The target is a DUF3562 domain-containing protein from Streptomyces, and the sequence used here may be just one domain of it. The site is a largely helical surface, with nonpolar patches bordered by charged side chains.

Target sequence: MHGHKAPEETERDAVLTVAERLKAVYAGRCAPEEIDAAVATAYAALRDRPVRAFIPVLVERRVRRMLKGPAN

Starting binder, a 121-residue nanobody (VHH): EVQLVESGGGLVQPGGSLRLSCAASGFTLSGGANSWVRQAPGKGLEWVATILSSSSFTDYVDSVKGRFTISRDNAKKSLYLQMNSLRAEDTAVYYCAKLELTGSGSPKEYRGQGTLVTVSS

Folding the sequences together gives this model.
């Protein structure tokens, strides 16, 4: 059925990969639901960005900023 | 099923303040709201603020920073928006919302019925 992905679907898959990576990195420090909420917020805030190539990177950067602890 | 109920809207003069409240109905506690969004008459939805469940991290759209404060009472499962220094452009229906990431990677937004805020002389 999906032998060929639309650009938006490819972008969403990359954002899911970011979310799973962040859940692993923040395991024991943030609940997975909190990671999902942060990712959804960052992604929604970028919806009108005209250049889409860096969206997964920008989402991760924003979420890490939201969740950054003192060790950085 | 999560049901979200907003209250606290009304008519206020420019420079005034309002406090909006949002409650989850029933005992569906995992469905608590985390965000406020608004819709001005004839316009699309605009994200306003989000608070993470830890309450350590908040984020706001630039146009309301310094004027609005999102907060959460975890014991009451309630979400609040304190709105100060209101301006005519803040006139909108305000919705509390739960933003989540779907299995397809799309942001999904569960919203209540909304509460109208009118800022007018």
């Amino acid at each position: 059925m999906h032998g060929h992905k639309a650009p938006e679907e490819t972008e969403r898959d990359a954002v899911l990969t970011v979310a799973e990576r962040l859940k692993a990195v923040y395991a024991g420090r943030c609940a997975p639901e909190e990671i999902d909420a942060a990712v959804a917020t960052a992604y929604a805030a970028l919806r009108d960005r005209p250049v889409r190539a860096f969206i997964p990177v920008l989402v991760e950067r924003r979420v890490r900023r939201m969740l950054k602890g003192p060790a950085n | 099923e999560v049901q979200l109920v907003e209250s606290g809207g009304g008519l206020v003069q420019p420079g005034g303040s309002l406090r909006l409240s949002c409650a989850a109905s029933g005992f569906t506690l995992s469905g608590g709201a985390n965000s406020w969004v608004r819709q001005a008459p004839g316009k699309g939805l605009e994200w306003v603020a989000t608070i993470l469940s830890s309450s350590s991290f908040t984020d706001y759209v630039d146009s309301v920073k310094g004027r609005f404060t999102i907060s959460r009472d975890n014991a009451k499962k309630s979400l609040y928006l304190q709105m100060n220094s209101l301006r005519a452009e803040d006139t909108a229906v305000y919705y509390c919302a739960k933003l989540e990431l779907t299995g397809s990677g799309s942001p999904k937004e569960y919203r209540g019925q909304g509460t109208l805020v009118t800022v007018s002389s």

All structures and outcomes below are computed predictions, and none comes from an assay. Numbering runs sequentially along each chain and follows no antibody scheme.

At the start, binder Trp47, Thr50 and Leu99 gather around target Thr41. In CDR2, Leu52 rests on target Ala38, Ser53 and Ser54 hydrogen-bond to target Glu34, Phe57 covers target Met66 and Leu67, and Asp59 forms a salt bridge with target Arg62. In CDR3, Leu101 sits among target Leu16, Asp36, Val39 and Ala40, and Pro107 lies against target Tyr43 and Ala44. Each variant is made from, and compared with, the best design so far, called the parent.

## Variant 1: S104T

In silico, S104T should not alter affinity for the target. Ser104 in CDR3 only grazes target Arg12 and Leu16, and threonine does the same. Its extra methyl group apparently finds nothing to fill, and the parent stays.

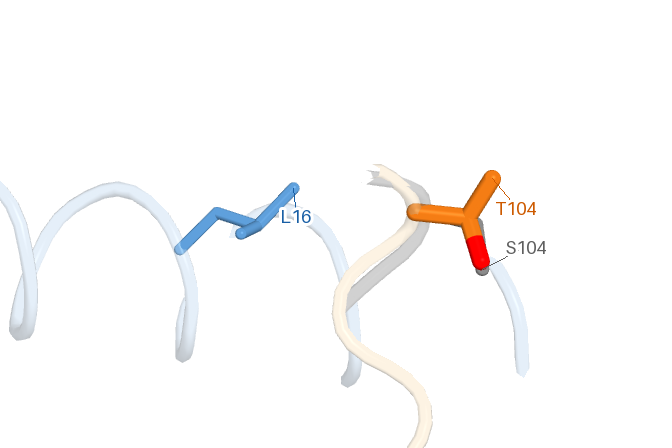
S104T beside target Leu16, with the old side chain in gray, the new one in orange and the target in blue. These views use one predicted model apiece and draw its polar contacts as dashes; a bond that most other predictions lack is treated as absent in the text.

## Variant 2: L101W

The predicted effect of L101W on binding is strongly negative. Leu101 in CDR3 fits against target Leu16, Asp36, Val39 and Ala40, whereas the tryptophan variant has no reliable bound structure. The indole is probably too large for this space, so leucine is kept.

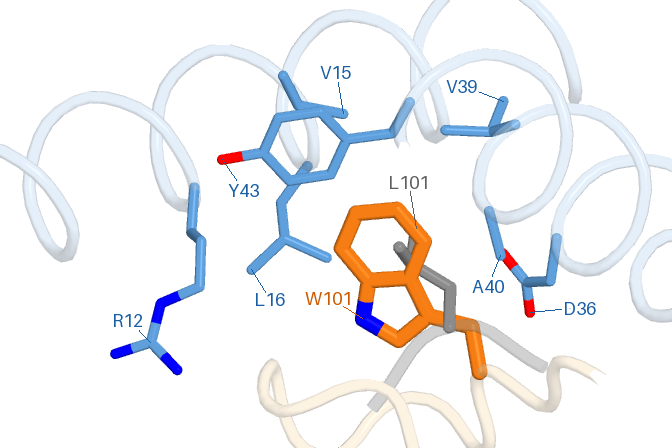
L101W among target Leu16, Asp36, Val39, Ala40 and Tyr43.

## Variant 3: F57D+E100G

Model output for F57D+E100G: severely impaired binding to the target. In the parent, CDR2 Phe57 covers target Met66 and Leu67, while CDR3 Glu100 hardly reaches target Ala40. The variant cannot be placed with confidence and is dropped. A carboxylate beside nonpolar side chains is a likely cause, but glycine could also loosen CDR3.

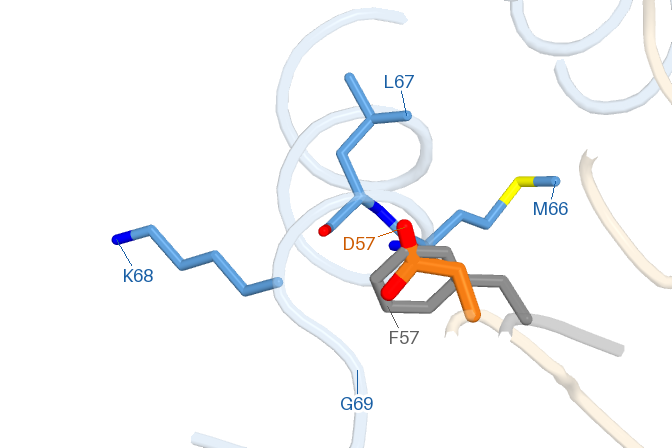
F57D near target Met66, Leu67, Lys68 and Gly69.

## Variant 4: S104R

In silico, S104R should lower affinity for the target. Binder Ser104 brushes target Arg12 and Leu16, and arginine retains only the faint Leu16 contact. Repulsion between the two arginines may be responsible. Serine stays.

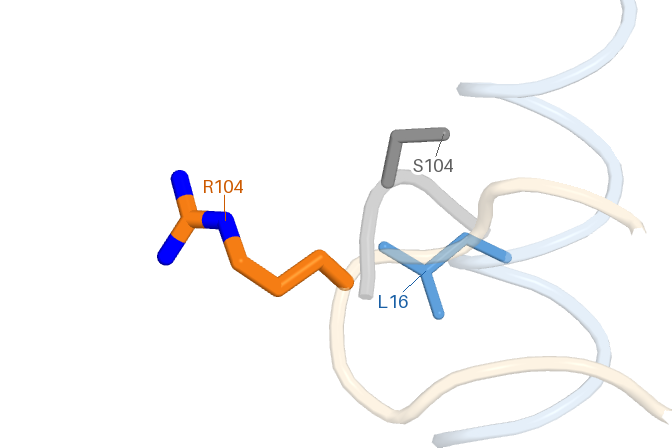
S104R near target Leu16, with the old binder laid onto the new pose.

## Variant 5: L52H+T102W

The computed effect of L52H+T102W on binding is strongly negative. Leu52 in CDR2 lies against target Ala38, and Thr102 in CDR3 skims target Leu16. With both replaced, no dependable pose emerges. Polar histidine may suit the alanine surface poorly, or tryptophan may crowd the interface edge; neither is kept.

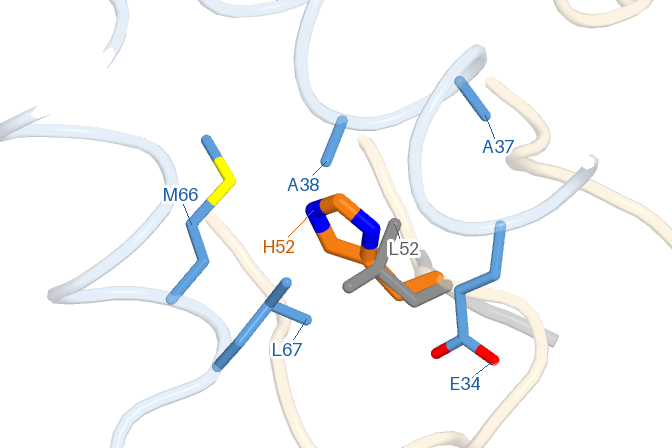
L52H near target Glu34, Ala37, Ala38 and Met66, with the variant laid onto the parent's pose.

## Variant 6: N34D+S106R

Model output for N34D+S106R: impaired binding to the target. Asn34 in CDR1 and Ser106 in CDR3 make only marginal contact, with target Ala37 and Arg12 respectively. The variant's placement is uncertain, and it is set aside. Both new charges could meet like charges, the aspartate near an acidic stretch of target helix and the arginine near target Arg12.

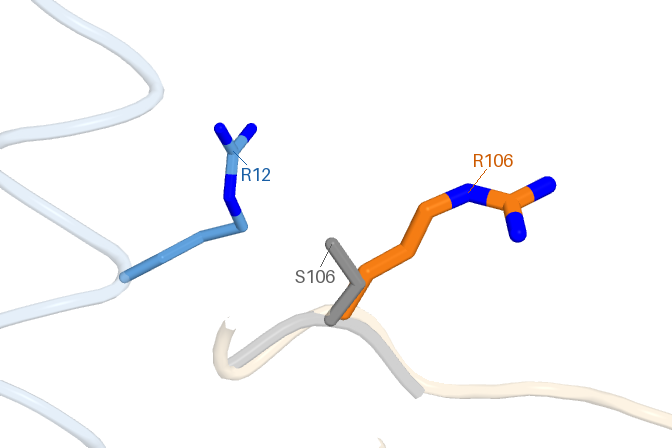
S106R beside target Arg12.

## Variant 7: S104Y

In silico, S104Y should lower affinity for the target. The light contacts of binder Ser104 with target Arg12 and Leu16 give way to a complex too uncertain to interpret. Since threonine is tolerated and both arginine and tyrosine are unfavorable, the position seems to prefer a small side chain. The parent is unchanged.

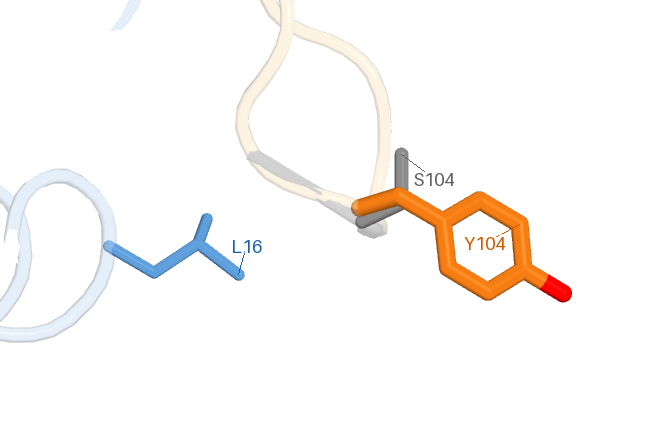
S104Y beside target Leu16.

## Variant 8: T50D+F57L

The predicted effect of T50D+F57L on binding is neutral. In CDR2, Asp50 keeps the contact with target Thr41 and adds a hydrogen bond to it, while Leu57 holds target Leu67 but loses Met66. Binder Ala33, Leu52 and Ser55 pick up contacts with target Thr41, Ala37 and Glu34 respectively. Gains and losses may cancel, and the pair is not carried forward.

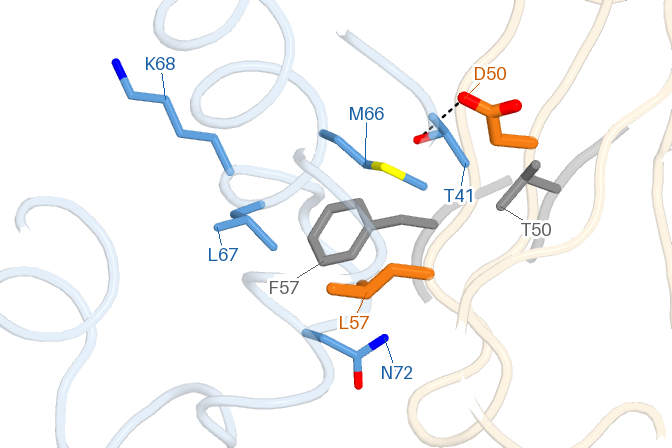
T50D+F57L with target Thr41, Met66 and Leu67.

## Variant 9: L52K+F57L

Model output for L52K+F57L: greatly impaired binding to the target. In the parent, these CDR2 positions cover target Ala38, Met66 and Leu67; the variant finds no convincing pose and is discarded. Because Leu57 is tolerated alongside T50D, suspicion falls on Lys52, which would put a charge against a nonpolar surface.

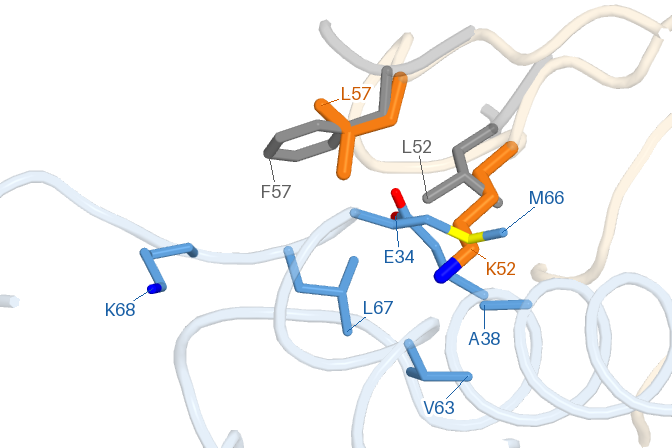
L52K+F57L near target Glu34, Ala38, Met66 and Leu67, with the variant laid onto the parent's pose.

## Variant 10: F57K

In silico, F57K should raise affinity for the target by a large margin. Where binder Phe57 lies on target Met66 and Leu67, lysine runs along Leu67 and Gly69 and hydrogen-bonds to the Leu67 backbone. A target helix ends here, and the free carbonyls at a helix end are plausible partners for an ammonium group.

Nearby, binder Ser55 gains backbone and side-chain hydrogen bonds to target Glu34, and binder Ser56 pairs its backbone with that of target Asn72. This variant becomes the parent.

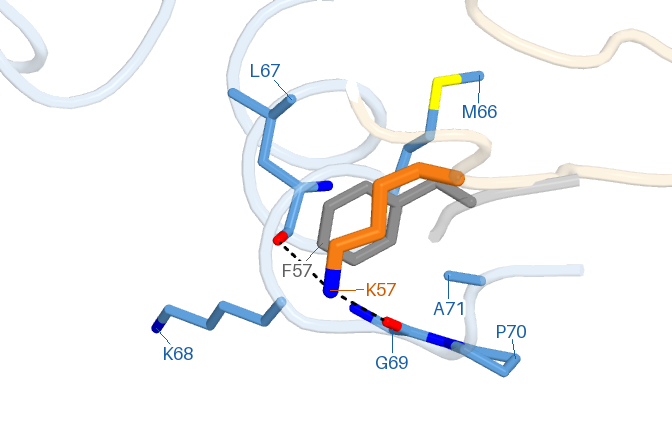
F57K beside the target stretch from Met66 to Ala71.

## Variant 11: T28S

The expected effect of T28S on binding is neutral. Neither threonine nor serine at this CDR1 position makes lasting contact with the target, so losing a methyl group presumably matters little. Thr28 stays.

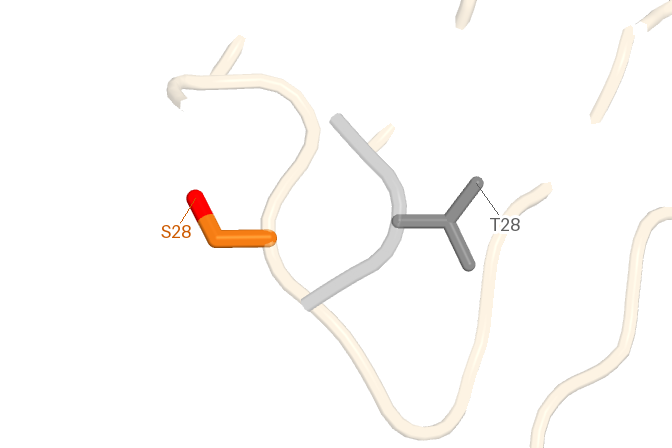
T28S, with the old binder laid onto the new pose and no target residue close enough to draw.

## Variant 12: S56G+S106A

Model output for S56G+S106A: improved binding to the target. Gly56 in CDR2 preserves the backbone hydrogen bond with target Asn72, and Ala106 in CDR3 settles against target Arg12, which serine only grazes. Binder Trp47, Thr50 and Ile51 gain contacts with target Ala44, Met66 and Asn72 respectively, while binder Leu101 leaves target Asp36.

Glycine may ease the CDR2 turn, and alanine may suit the aliphatic part of the arginine. Their contributions cannot be separated, and both pass into the new parent.

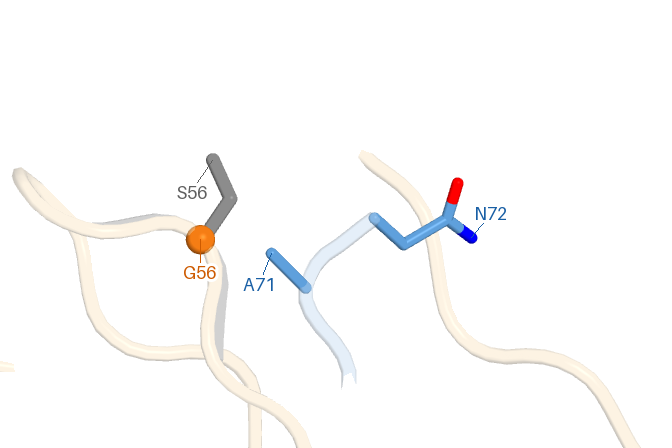
S56G beside target Ala71 and Asn72.

## Variant 13: S55F+S104T

In silico, S55F+S104T should sharply lower affinity for the target. Binder Ser55 hydrogen-bonds to target Glu34, whereas phenylalanine loses those bonds and merely brushes target Ala71 and Asn72. Binder Thr104 remains peripheral. Despite some new contacts toward the target's C terminus, binder Trp47 loses target Thr41 and Ala44, and binder Thr50 loses its hydrogen bond to Thr41. S104T alone is neutral in the starting design, so S55F is the likelier cause. Neither is kept.

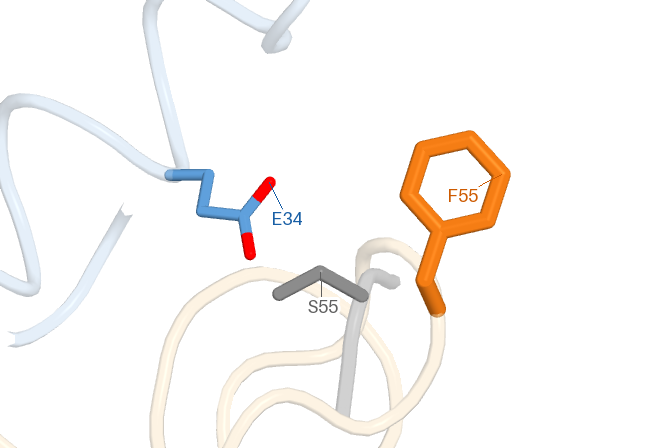
S55F beside target Glu34.

## Variant 14: L52K

The modelled effect of L52K on binding is strongly negative. In this parent, binder Leu52 nestles among target Glu34, Ala38 and Met66, and lysine leaves no trustworthy pose. Here the substitution acts alone, which suggests that burying a charge costs more than nearby Glu34 can repay. Leucine stays.

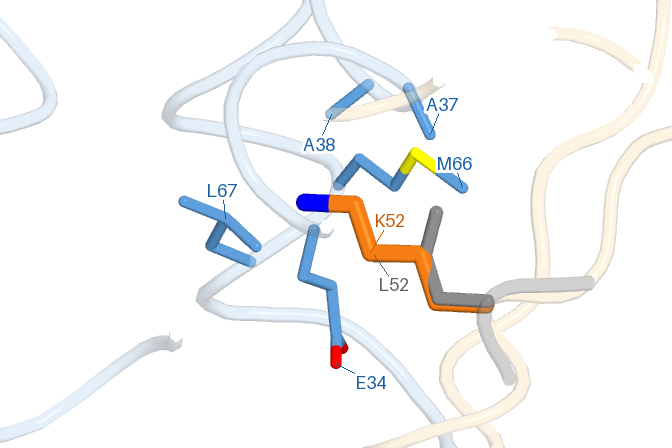
L52K among target Glu34, Ala38 and Met66, with the variant laid onto the parent's pose.

## Variant 15: G56V+T58Y

Model output for G56V+T58Y: heavily impaired binding to the target. In CDR2, Val56 loses glycine's backbone bond with target Asn72, and Tyr58 leans on target Pro70 without threonine's hydrogen bonds to that backbone. Binder Asp59 and Tyr60 gain contacts with target Arg65, but binder Trp47 and Thr50 lose some of theirs. Either larger residue could disturb the pairing with the target's tail, and both are dropped.

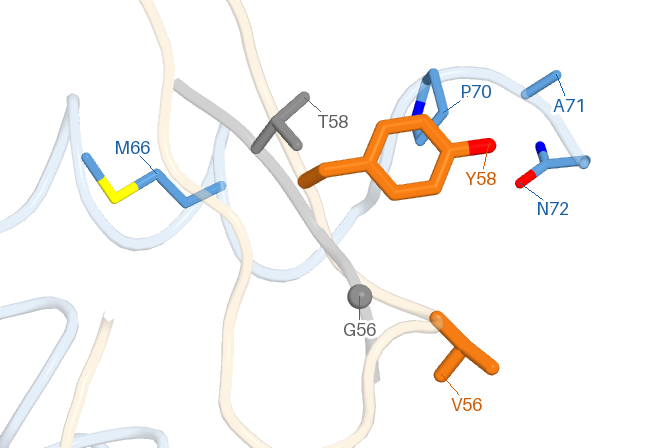
G56V+T58Y with target Met66, Pro70, Ala71 and Asn72.

## Variant 16: K57F

In silico, the reversion K57F should greatly lower affinity for the target. Binder Lys57 hydrogen-bonds to the backbone of target Leu67 and Gly69; phenylalanine rests on Met66 and Gly69 but has no side-chain donor. Binder Leu101 gains contacts, while Trp47 and Thr50 lose interactions around target Thr41. This supports a role for lysine's backbone bonds, and Lys57 is retained.

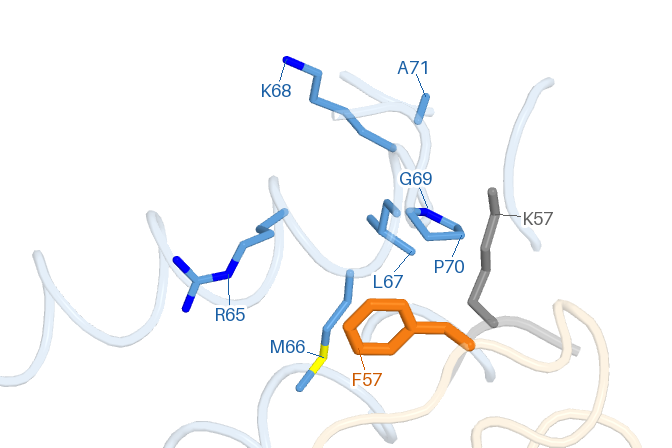
K57F beside the target stretch from Arg65 to Ala71.

## Variant 17: S55G+K57R

The predicted effect of S55G+K57R on binding is strongly negative. In CDR2, Gly55 gives up serine's bonds to target Glu34, although Ser53 gains one. Binder Arg57 lies on target Met66 and Leu67 and still bonds to the Leu67 backbone, but no longer to Gly69. The missing hydroxyl, the broader guanidinium group or both could explain the loss. The parent stays.

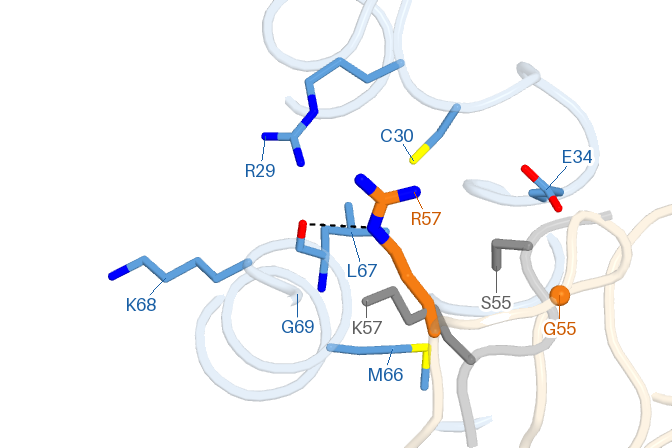
S55G+K57R with target Glu34, Met66, Leu67 and Gly69.

## Variant 18: S54L+T102L

Model output for S54L+T102L: improved binding to the target. Leu54 in CDR2 keeps serine's backbone hydrogen bond to target Glu34 and adds packing against Glu33 and Glu34, probably along their methylene groups. Leu102 in CDR3, like threonine, only skims target Leu16. The contacts point to position 54, but neither substitution is tested alone. Both are kept.

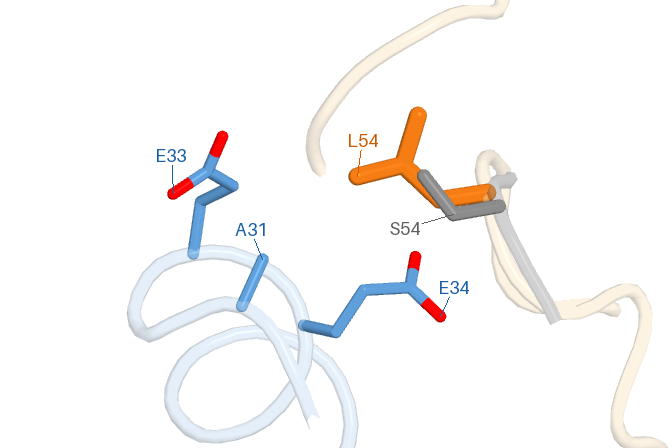
S54L beside target Ala31, Glu33 and Glu34.

## The final design

The best design overall is variant 18, which carries S54L+S56G+F57K+T102L+S106A. It is predicted to bind far better than the starting nanobody, and its interface is modelled with confidence.

Final sequence: EVQLVESGGGLVQPGGSLRLSCAASGFTLSGGANSWVRQAPGKGLEWVATILSLSGKTDYVDSVKGRFTISRDNAKKSLYLQMNSLRAEDTAVYYCAKLELLGSGAPKEYRGQGTLVTVSS

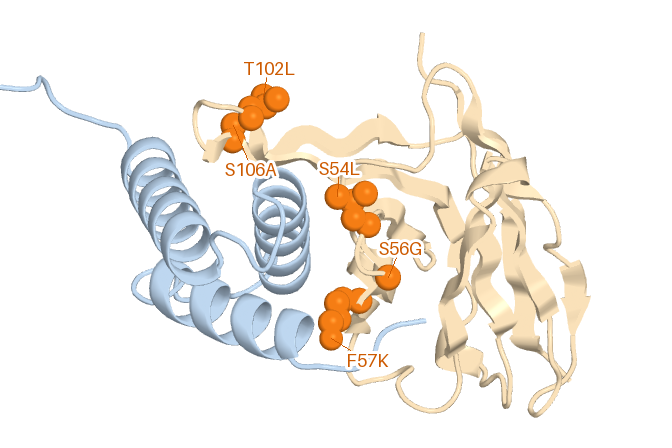
The whole final complex, with the target in pale blue, the binder in pale orange and side chains that differ from the start as orange spheres.

## What this target wants from a binder

The predictions favor an interface carried mainly by CDR2. The clearest preferences are nonpolar leucine at binder position 52, against target Ala38 and Met66, and lysine at 57, reaching the backbone of target Leu67 and Gly69. Paired substitutions also support serine at 55 to bond with target Glu34, leucine at 54 to lie over Glu33 and Glu34, and compact glycine and threonine at 56 and 58 to pair with the target's tail.

Around this core, binder Trp47 and Thr50 hold target Thr41, and binder Asp59 and Glu109 form salt bridges with target Arg62 and Arg47 respectively. In CDR3, the predictions favor leucine over tryptophan at 101 and small residues at 104 and 106, near target Arg12.

They argue against lysine at binder position 52, phenylalanine at 57, and arginine or tyrosine at 104. Less directly, they also disfavor removing the Ser55 hydroxyl or adding bulk at 56 and 58.